Side-chain changes in a nanobody against a T9SS sorting domain

The target was a T9SS type A sorting domain-containing protein from Chitinophagaceae, possibly just one domain of it: MVKVVRFYPNPASSFINFEFKETRLADFSFKVFNFIGKKVLEINNLTPRTVVNLNDYFRGVYIFQLTDRSGKVVESGKFQVVK

The starting binder was a nanobody of 116 residues: EVQLVESGGGLVQAGGSLGLSCSASGLTVSNYFTGWYRQAPGKQREFVARIFIGGITVYADTVKGRFTISRDNAKNTVYLQMNSLKPEDTAVYYCSSISVNNKEYWGQGTLVTVSS

Backbone model:
Amino acid sequence: MVKVVRFYPNPASSFINFEFKETRLADFSFKVFNFIGKKVLEINNLTPRTVVNLNDYFRGVYIFQLTDRSGKVVESGKFQVVK
Amino acid sequence: EVQLVESGGGLVQAGGSLGLSCSASGLTVSNYFTGWYRQAPGKQREFVARIFIGGITVYADTVKGRFTISRDNAKNTVYLQMNSLKPEDTAVYYCSSISVNNKEYWGQGTLVTVSS
Repeated sequence: MVKVVRFYPNPASSFINFEFKETRLADFSFKVFNFIGKKVLEINNLTPRTVVNLNDYFRGVYIFQLTDRSGKVVESGKFQVVK
Repeated sequence: EVQLVESGGGLVQAGGSLGLSCSASGLTVSNYFTGWYRQAPGKQREFVARIFIGGITVYADTVKGRFTISRDNAKNTVYLQMNSLKPEDTAVYYCSSISVNNKEYWGQGTLVTVSS
């Protein structure tokens, strides 16, 4: 299965890019969780590329999830924030 | 009613192994982020491990390489396999499940004692 989410840099310090290889972005939402499972970002109106400012994020591991309209997780991944 | 019930705690010698289970009812573990925390007497509760809906796992640095979290969706149960146990692993271990909307549930805890 082709991965939809491209993310860089990883590790990231001040920002991270999320790129979505999907033409029907309105059918998806994107969430980021910290390592204890608390949601720290939610984007319901996706664009092909999103830059997230990380200056207010603590250092550590974060998990992203791309979900379809039914709530099914279609892709997930892990990135590291370093300071 | 959501319940998380931990089991498998006990006394073990240093260097030994122990497997913990967290059985859930009232929620489906495949739809939640389920993890383990521990609290030693007089200390703050600390994160141990979590397994995310997509199967990604995260571990505290102090347990990486020694502990393994896993999930059995058919049994609605999350496991923590603890190997190479040390006296500093002695604690009450708590199971926690959190939804994508930050709704959080906790078990009652199971005591693990590691003797030297």

The site combined target strands, carrying F33, V61, I63, Q65 and S76 to K78, with a loop running from N34 to K39. The nanobody met it with all three CDRs and framework residue F47. Numbering is sequential along each chain and follows no antibody scheme. All structures and binding effects here are model predictions, not experimental findings. Each variant was compared with the best design up to that point, called the parent sequence.

1. The I56->V mutant, altered in CDR2, looked like a step backward in predicted binding. Valine touched the same target residues as isoleucine: I63, S76, G77 and K78. The contacts therefore did not explain the decline, although a side chain shorter by one carbon may have filled the space less well. I56 was retained.

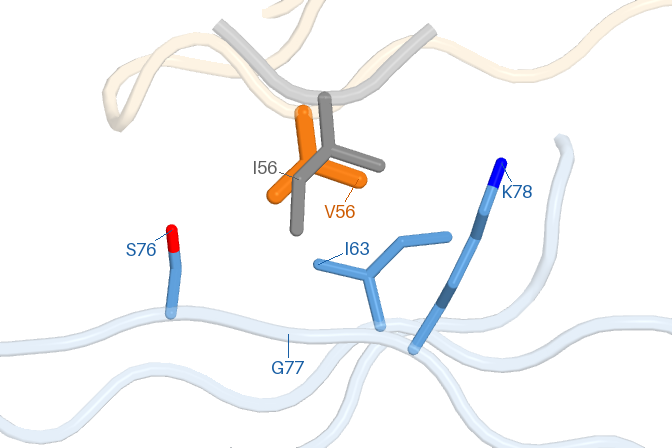
Binder I56->V beside target I63, S76, G77 and K78, with the old side chain gray, the new one orange and target residues blue. The close-ups each come from a single predicted structure, whose polar contacts are dashed; a bond that most other predictions lack is treated as absent in the text.

2. With V100->D in CDR3, the modelled interaction was about as strong as before. Like valine, aspartate lay against target F33, and it added a salt bridge to target K31 and a backbone hydrogen bond to target K39. Elsewhere, binder V58 lost contact with target V61. That loss, or the cost of stripping water from a carboxylate, may have offset the gains. The parent sequence was unchanged.

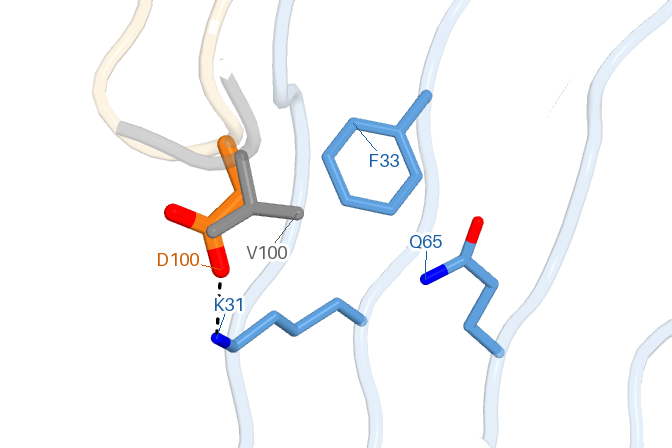
Binder V100->D with target K31, F33 and Q65.

3. F33->I, in the binder's CDR1, probably made little difference to predicted binding. Isoleucine kept the contacts with target F33 and G37 but no longer reached Q65. Binder R50 gained a hydrogen bond to the backbone of target F35, binder F52 met target F33, and binder I53 met target V73, while binder V58 left target V61. These adjustments may have compensated for the missing ring. The substitution was not kept.

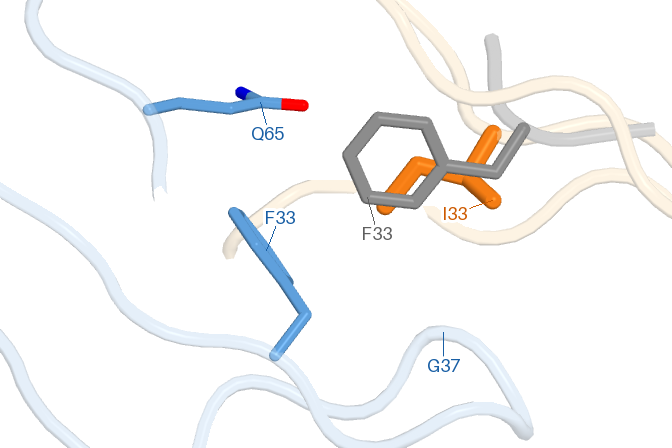
Binder F33->I with target F33, G37 and Q65.

4. The double mutant carrying G54->T in CDR2 and E104->R in CDR3 looked like a large step backward, with no reliable binding pose predicted. In the parent sequence, G54 had only grazed target Q65 and S76, and E104 had grazed target K38. Arginine might have been repelled by that lysine, or a beta-branched threonine might have strained the loop. The two effects could not be separated, and both substitutions were dropped.

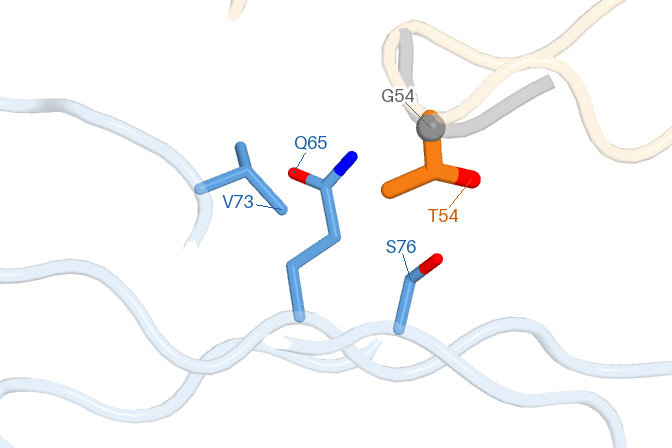
Binder G54->T, with the variant laid onto the earlier design's pose, near target Q65, V73 and S76.

5. With I53->T in CDR2 and N102->D in CDR3, the predicted interaction was reinforced. I53 had made only glancing contact with target Q65 and V73, whereas threonine formed a hydrogen bond with Q65. D102, like the asparagine before it, rested against target K38 and hydrogen-bonded to the backbone of K39. A hydroxyl suits a glutamine neighbour and a negative charge suits nearby lysines, so either substitution could have helped. Both entered the parent sequence.

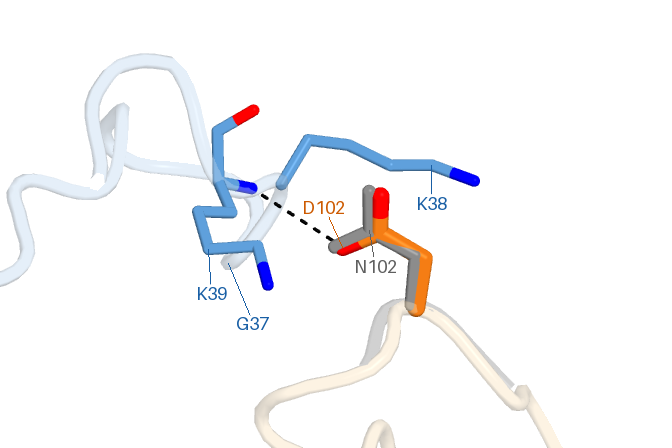
Binder N102->D with target G37, K38 and K39.

6. F33->I in CDR1 together with R50->S in CDR2 probably impaired binding severely, since no dependable complex was predicted. Binder R50 had lain along target I36 and hydrogen-bonded to its backbone, a reach that serine cannot match. Because F33->I alone had been tolerated in variant 3, suspicion fell on the loss of arginine. However, the parent sequence had since changed, and R50->S was not tested alone. Neither substitution was kept.

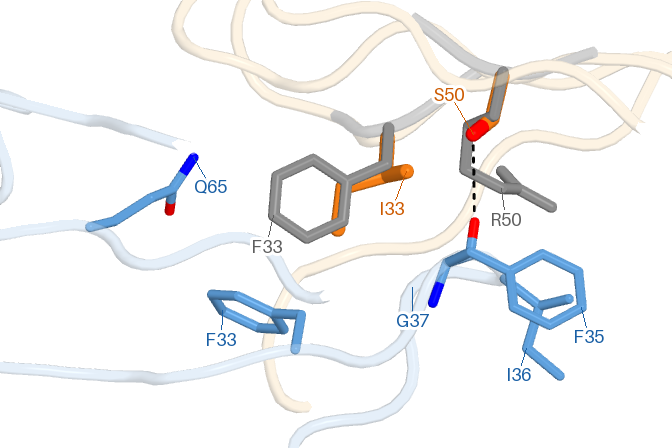
Binder F33->I and R50->S with target F33, F35, I36, G37 and Q65.

7. The V100->W mutant looked much worse in the prediction and had no trustworthy pose. Valine had sat against target F33, and aspartate had also fitted there in variant 2. An indole might seem a natural partner for that phenylalanine, but it was plausibly too bulky for a space that accepted those small side chains. V100 stayed in the parent sequence.

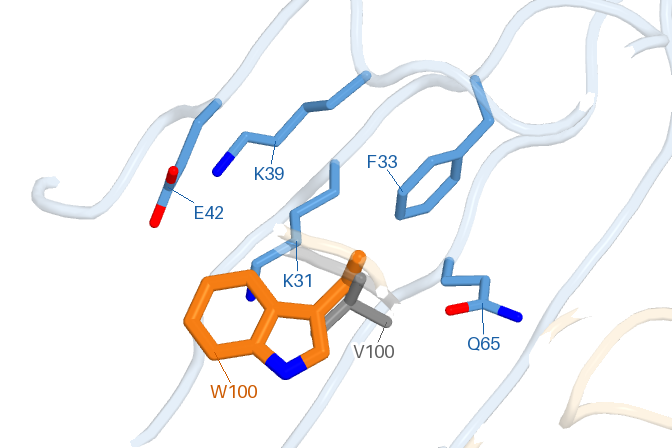
Binder V100->W with target K31, F33, K39, E42 and Q65.

8. With T53->I in CDR2 and N101->W in CDR3, the modelled interaction was badly undermined, and the binder could not be placed with confidence. The reversion removed the hydroxyl that had bonded to target Q65, while tryptophan replaced an asparagine that had just brushed target K39. Earlier designs had docked with I53, so the bulky tryptophan was the likelier culprit, though this variant did not isolate it. Both were discarded.

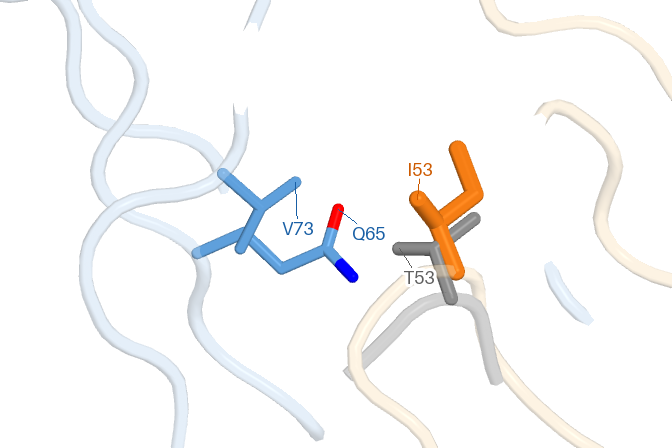
Binder T53->I with target Q65 and V73.

9. D102->T in CDR3 probably impaired predicted binding. Aspartate had leaned on target K38 and hydrogen-bonded to the backbone of K39, but threonine held no lasting contact with the target. Asparagine had made the same contacts as aspartate, which suggested that their shared shape and side-chain carbonyl mattered, and that charge was not the whole explanation. D102 was retained.

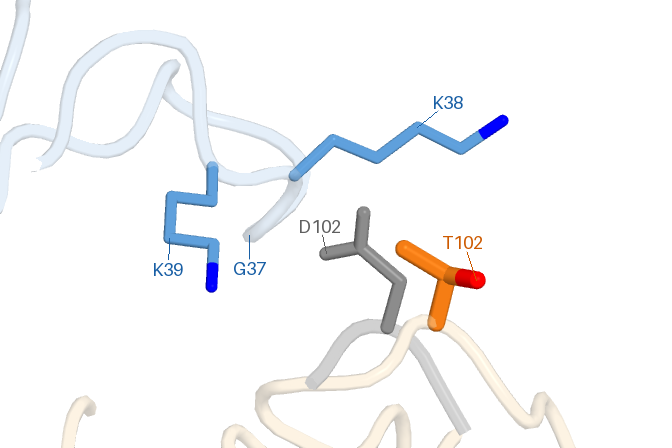
Binder D102->T with target G37, K38 and K39.

10. The G54->L mutant looked like an improvement in modelled binding. Where glycine had merely skimmed target Q65 and S76, leucine settled against target V73, E75 and S76. It presumably buried surface that glycine had left uncovered, including the hydrophobic valine. The position could evidently accept a side chain, though that did not settle what had happened with threonine in variant 4. L54 joined the parent sequence.

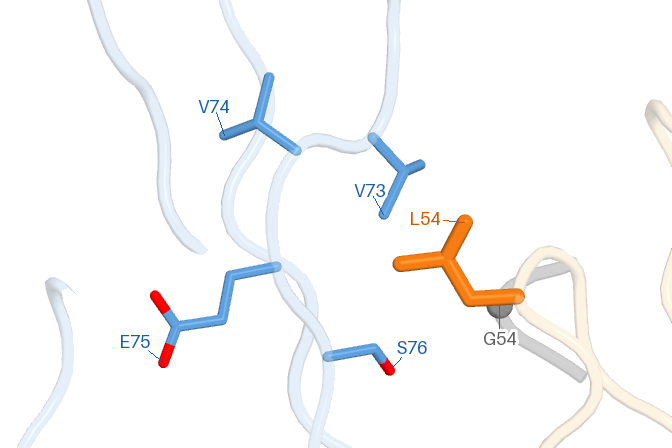
Binder G54->L with target V73, V74, E75 and S76.

11. Owing to F33->V in the binder's CDR1, the predicted interaction was greatly weakened. The nanobody adopted a different pose, in which valine touched target F35 in place of target F33, G37 and Q65. Valine may have been too small to support the original arrangement, which the slightly larger isoleucine had preserved in an earlier parent sequence. Phenylalanine was kept.

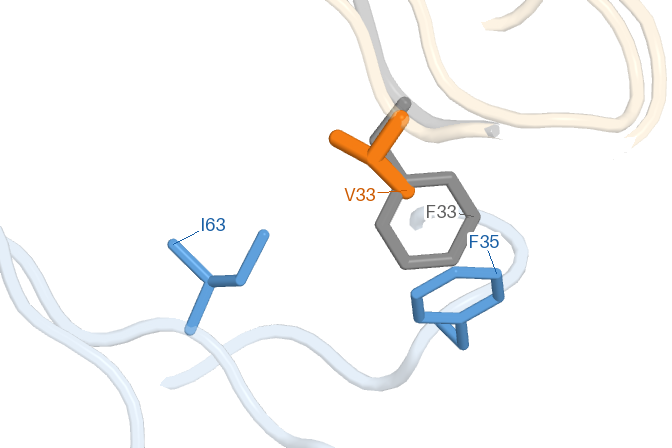
Binder F33->V, with the old binder laid onto the new pose, near target F35 and I63.

12. V100->D, now tested in a parent sequence containing T53, L54 and D102, probably improved predicted binding. Aspartate again kept the contact with target F33 and formed a salt bridge with target K31. That bridge had brought no net gain in variant 2, so it could not be the full explanation. This time binder E104 also gained a salt bridge with target K38, and binder V58 stayed on target V61. The value of the substitution apparently depended on the surrounding sequence. D100 was carried forward.

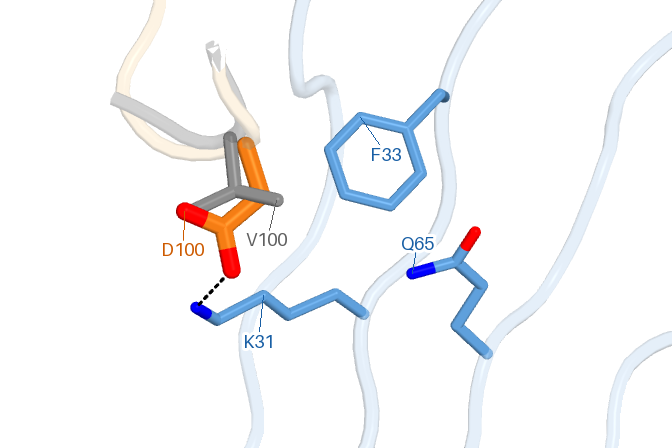
Binder V100->D with target K31, F33 and Q65.

13. The binder's F33->L mutant looked like a major step backward in the model. Leucine touched target F33 and G37 but not Q65, just as the tolerated isoleucine had, so its own contacts did not explain the result. Elsewhere, binder F47, F52 and T53 gained contacts with target I36, F33 and Q65, respectively, while binder I56, I98 and D100 lost their packing against target K78, K38 and F33. The change in shape may have shifted the wider interface unfavorably. The parent sequence kept its phenylalanine.

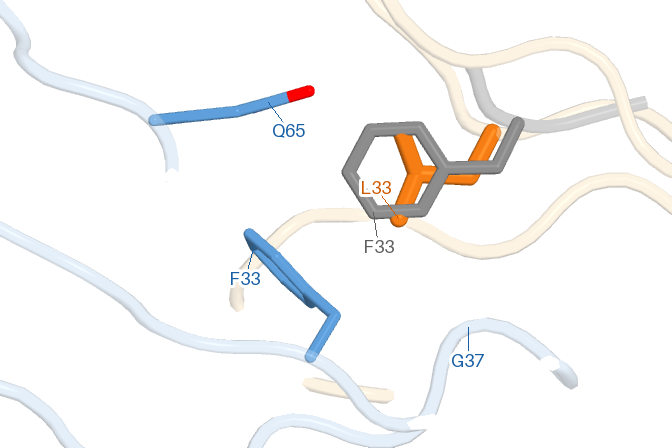
Binder F33->L with target F33, G37 and Q65.

14. With the reversion L54->G, the computed interaction was undermined. The packing against target V73, E75 and S76 gave way to faint contact with Q65, V73 and S76. Binder T53 also lost target V73, and a new contact between binder V58 and target I63 apparently did not compensate. This mirrored variant 10 and supported the idea that leucine usefully covered this patch. L54 remained.

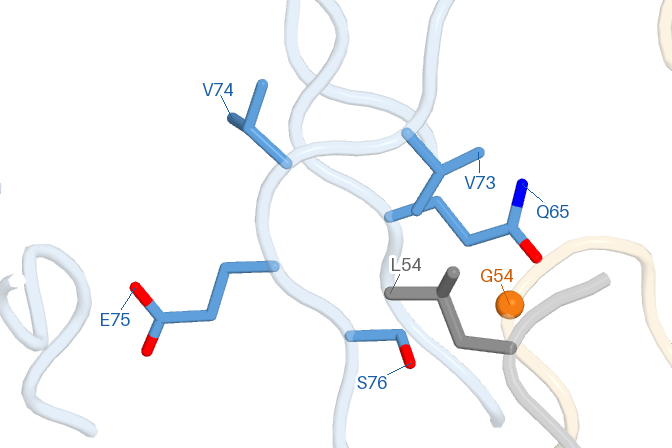
Binder L54->G with target Q65, V73, V74, E75 and S76.

15. R50->Q and V58->N, both in CDR2, probably impaired binding greatly, as the prediction gave no credible pose. Glutamine is shorter than arginine and may not have reached the backbone of target I36. Asparagine placed a polar amide where valine had met the hydrophobic target V61. Either could have been responsible, although both variants that replaced R50 had now lost a reliable pose. Neither substitution was adopted.

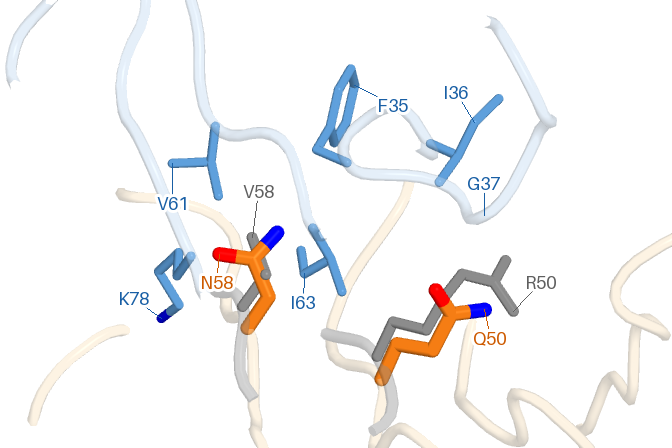
Binder R50->Q and V58->N with target F35, I36, G37, V61, I63 and K78.

16. The S99->M mutant, altered in CDR3, looked like a step backward in predicted affinity. Serine had lightly touched target G37, and methionine found no stable partner. Binder R50 and F52 gained contacts with target F35, as did binder V58 with target I63. However, binder T53, D100 and D102 lost their packing against target V73, F33 and K38, respectively. The longer side chain may have disturbed CDR3 without adding anything of its own. S99 was retained.

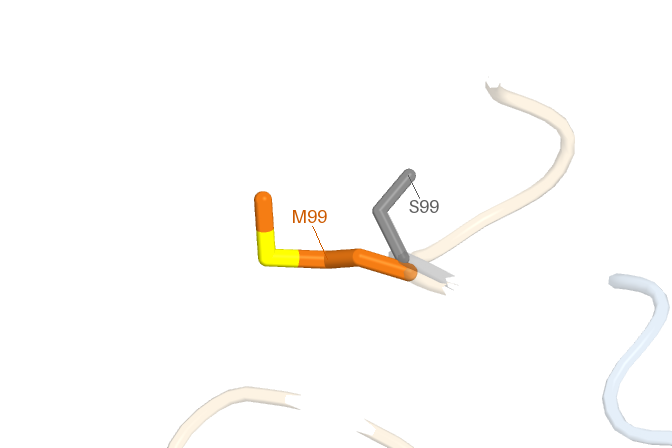
Binder S99->M, with no target residue close enough to be drawn.

The best design overall was variant 12, which carried I53->T, G54->L, V100->D and N102->D. It had a confidently modelled interface and was predicted to bind far better than the starting nanobody.

Its sequence was: EVQLVESGGGLVQAGGSLGLSCSASGLTVSNYFTGWYRQAPGKQREFVARIFTLGITVYADTVKGRFTISRDNAKNTVYLQMNSLKPEDTAVYYCSSISDNDKEYWGQGTLVTVSS

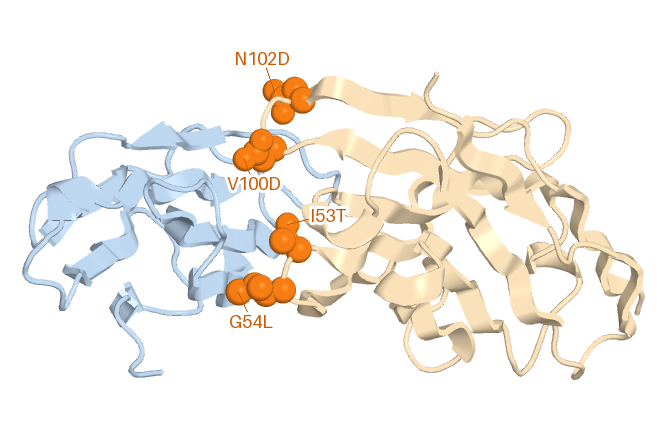
The final complex, with the target pale blue, the binder pale orange and the side chains that differ from the start shown as orange spheres.

For this target, the predictions favored a hydrophobic core with polar and acidic groups around it. Phenylalanine at binder position 33, against target F33, G37 and Q65, was the safest choice, although isoleucine was tolerated in the starting sequence. In CDR2, the favored design had R50 reaching the backbone of target I36, a hydroxyl at 53 for target Q65, leucine at 54 over target V73 to S76, and isoleucine at 56 along target S76 to K78. Binder F47, F52, T57 and I98 also contributed contacts but were never varied.

In CDR3, the predictions favored acidic side chains near the target's lysines, with D100 at K31, D102 at K38 and K39, and E104 at K38, though the benefit of D100 depended on context. They disfavored valine or leucine at binder position 33, glycine at 54, valine at 56, methionine at 99, tryptophan at 100 and threonine at 102. Replacing binder R50, or introducing T54, N58, W101 or R104, also looked risky, but those substitutions were seen only in pairs.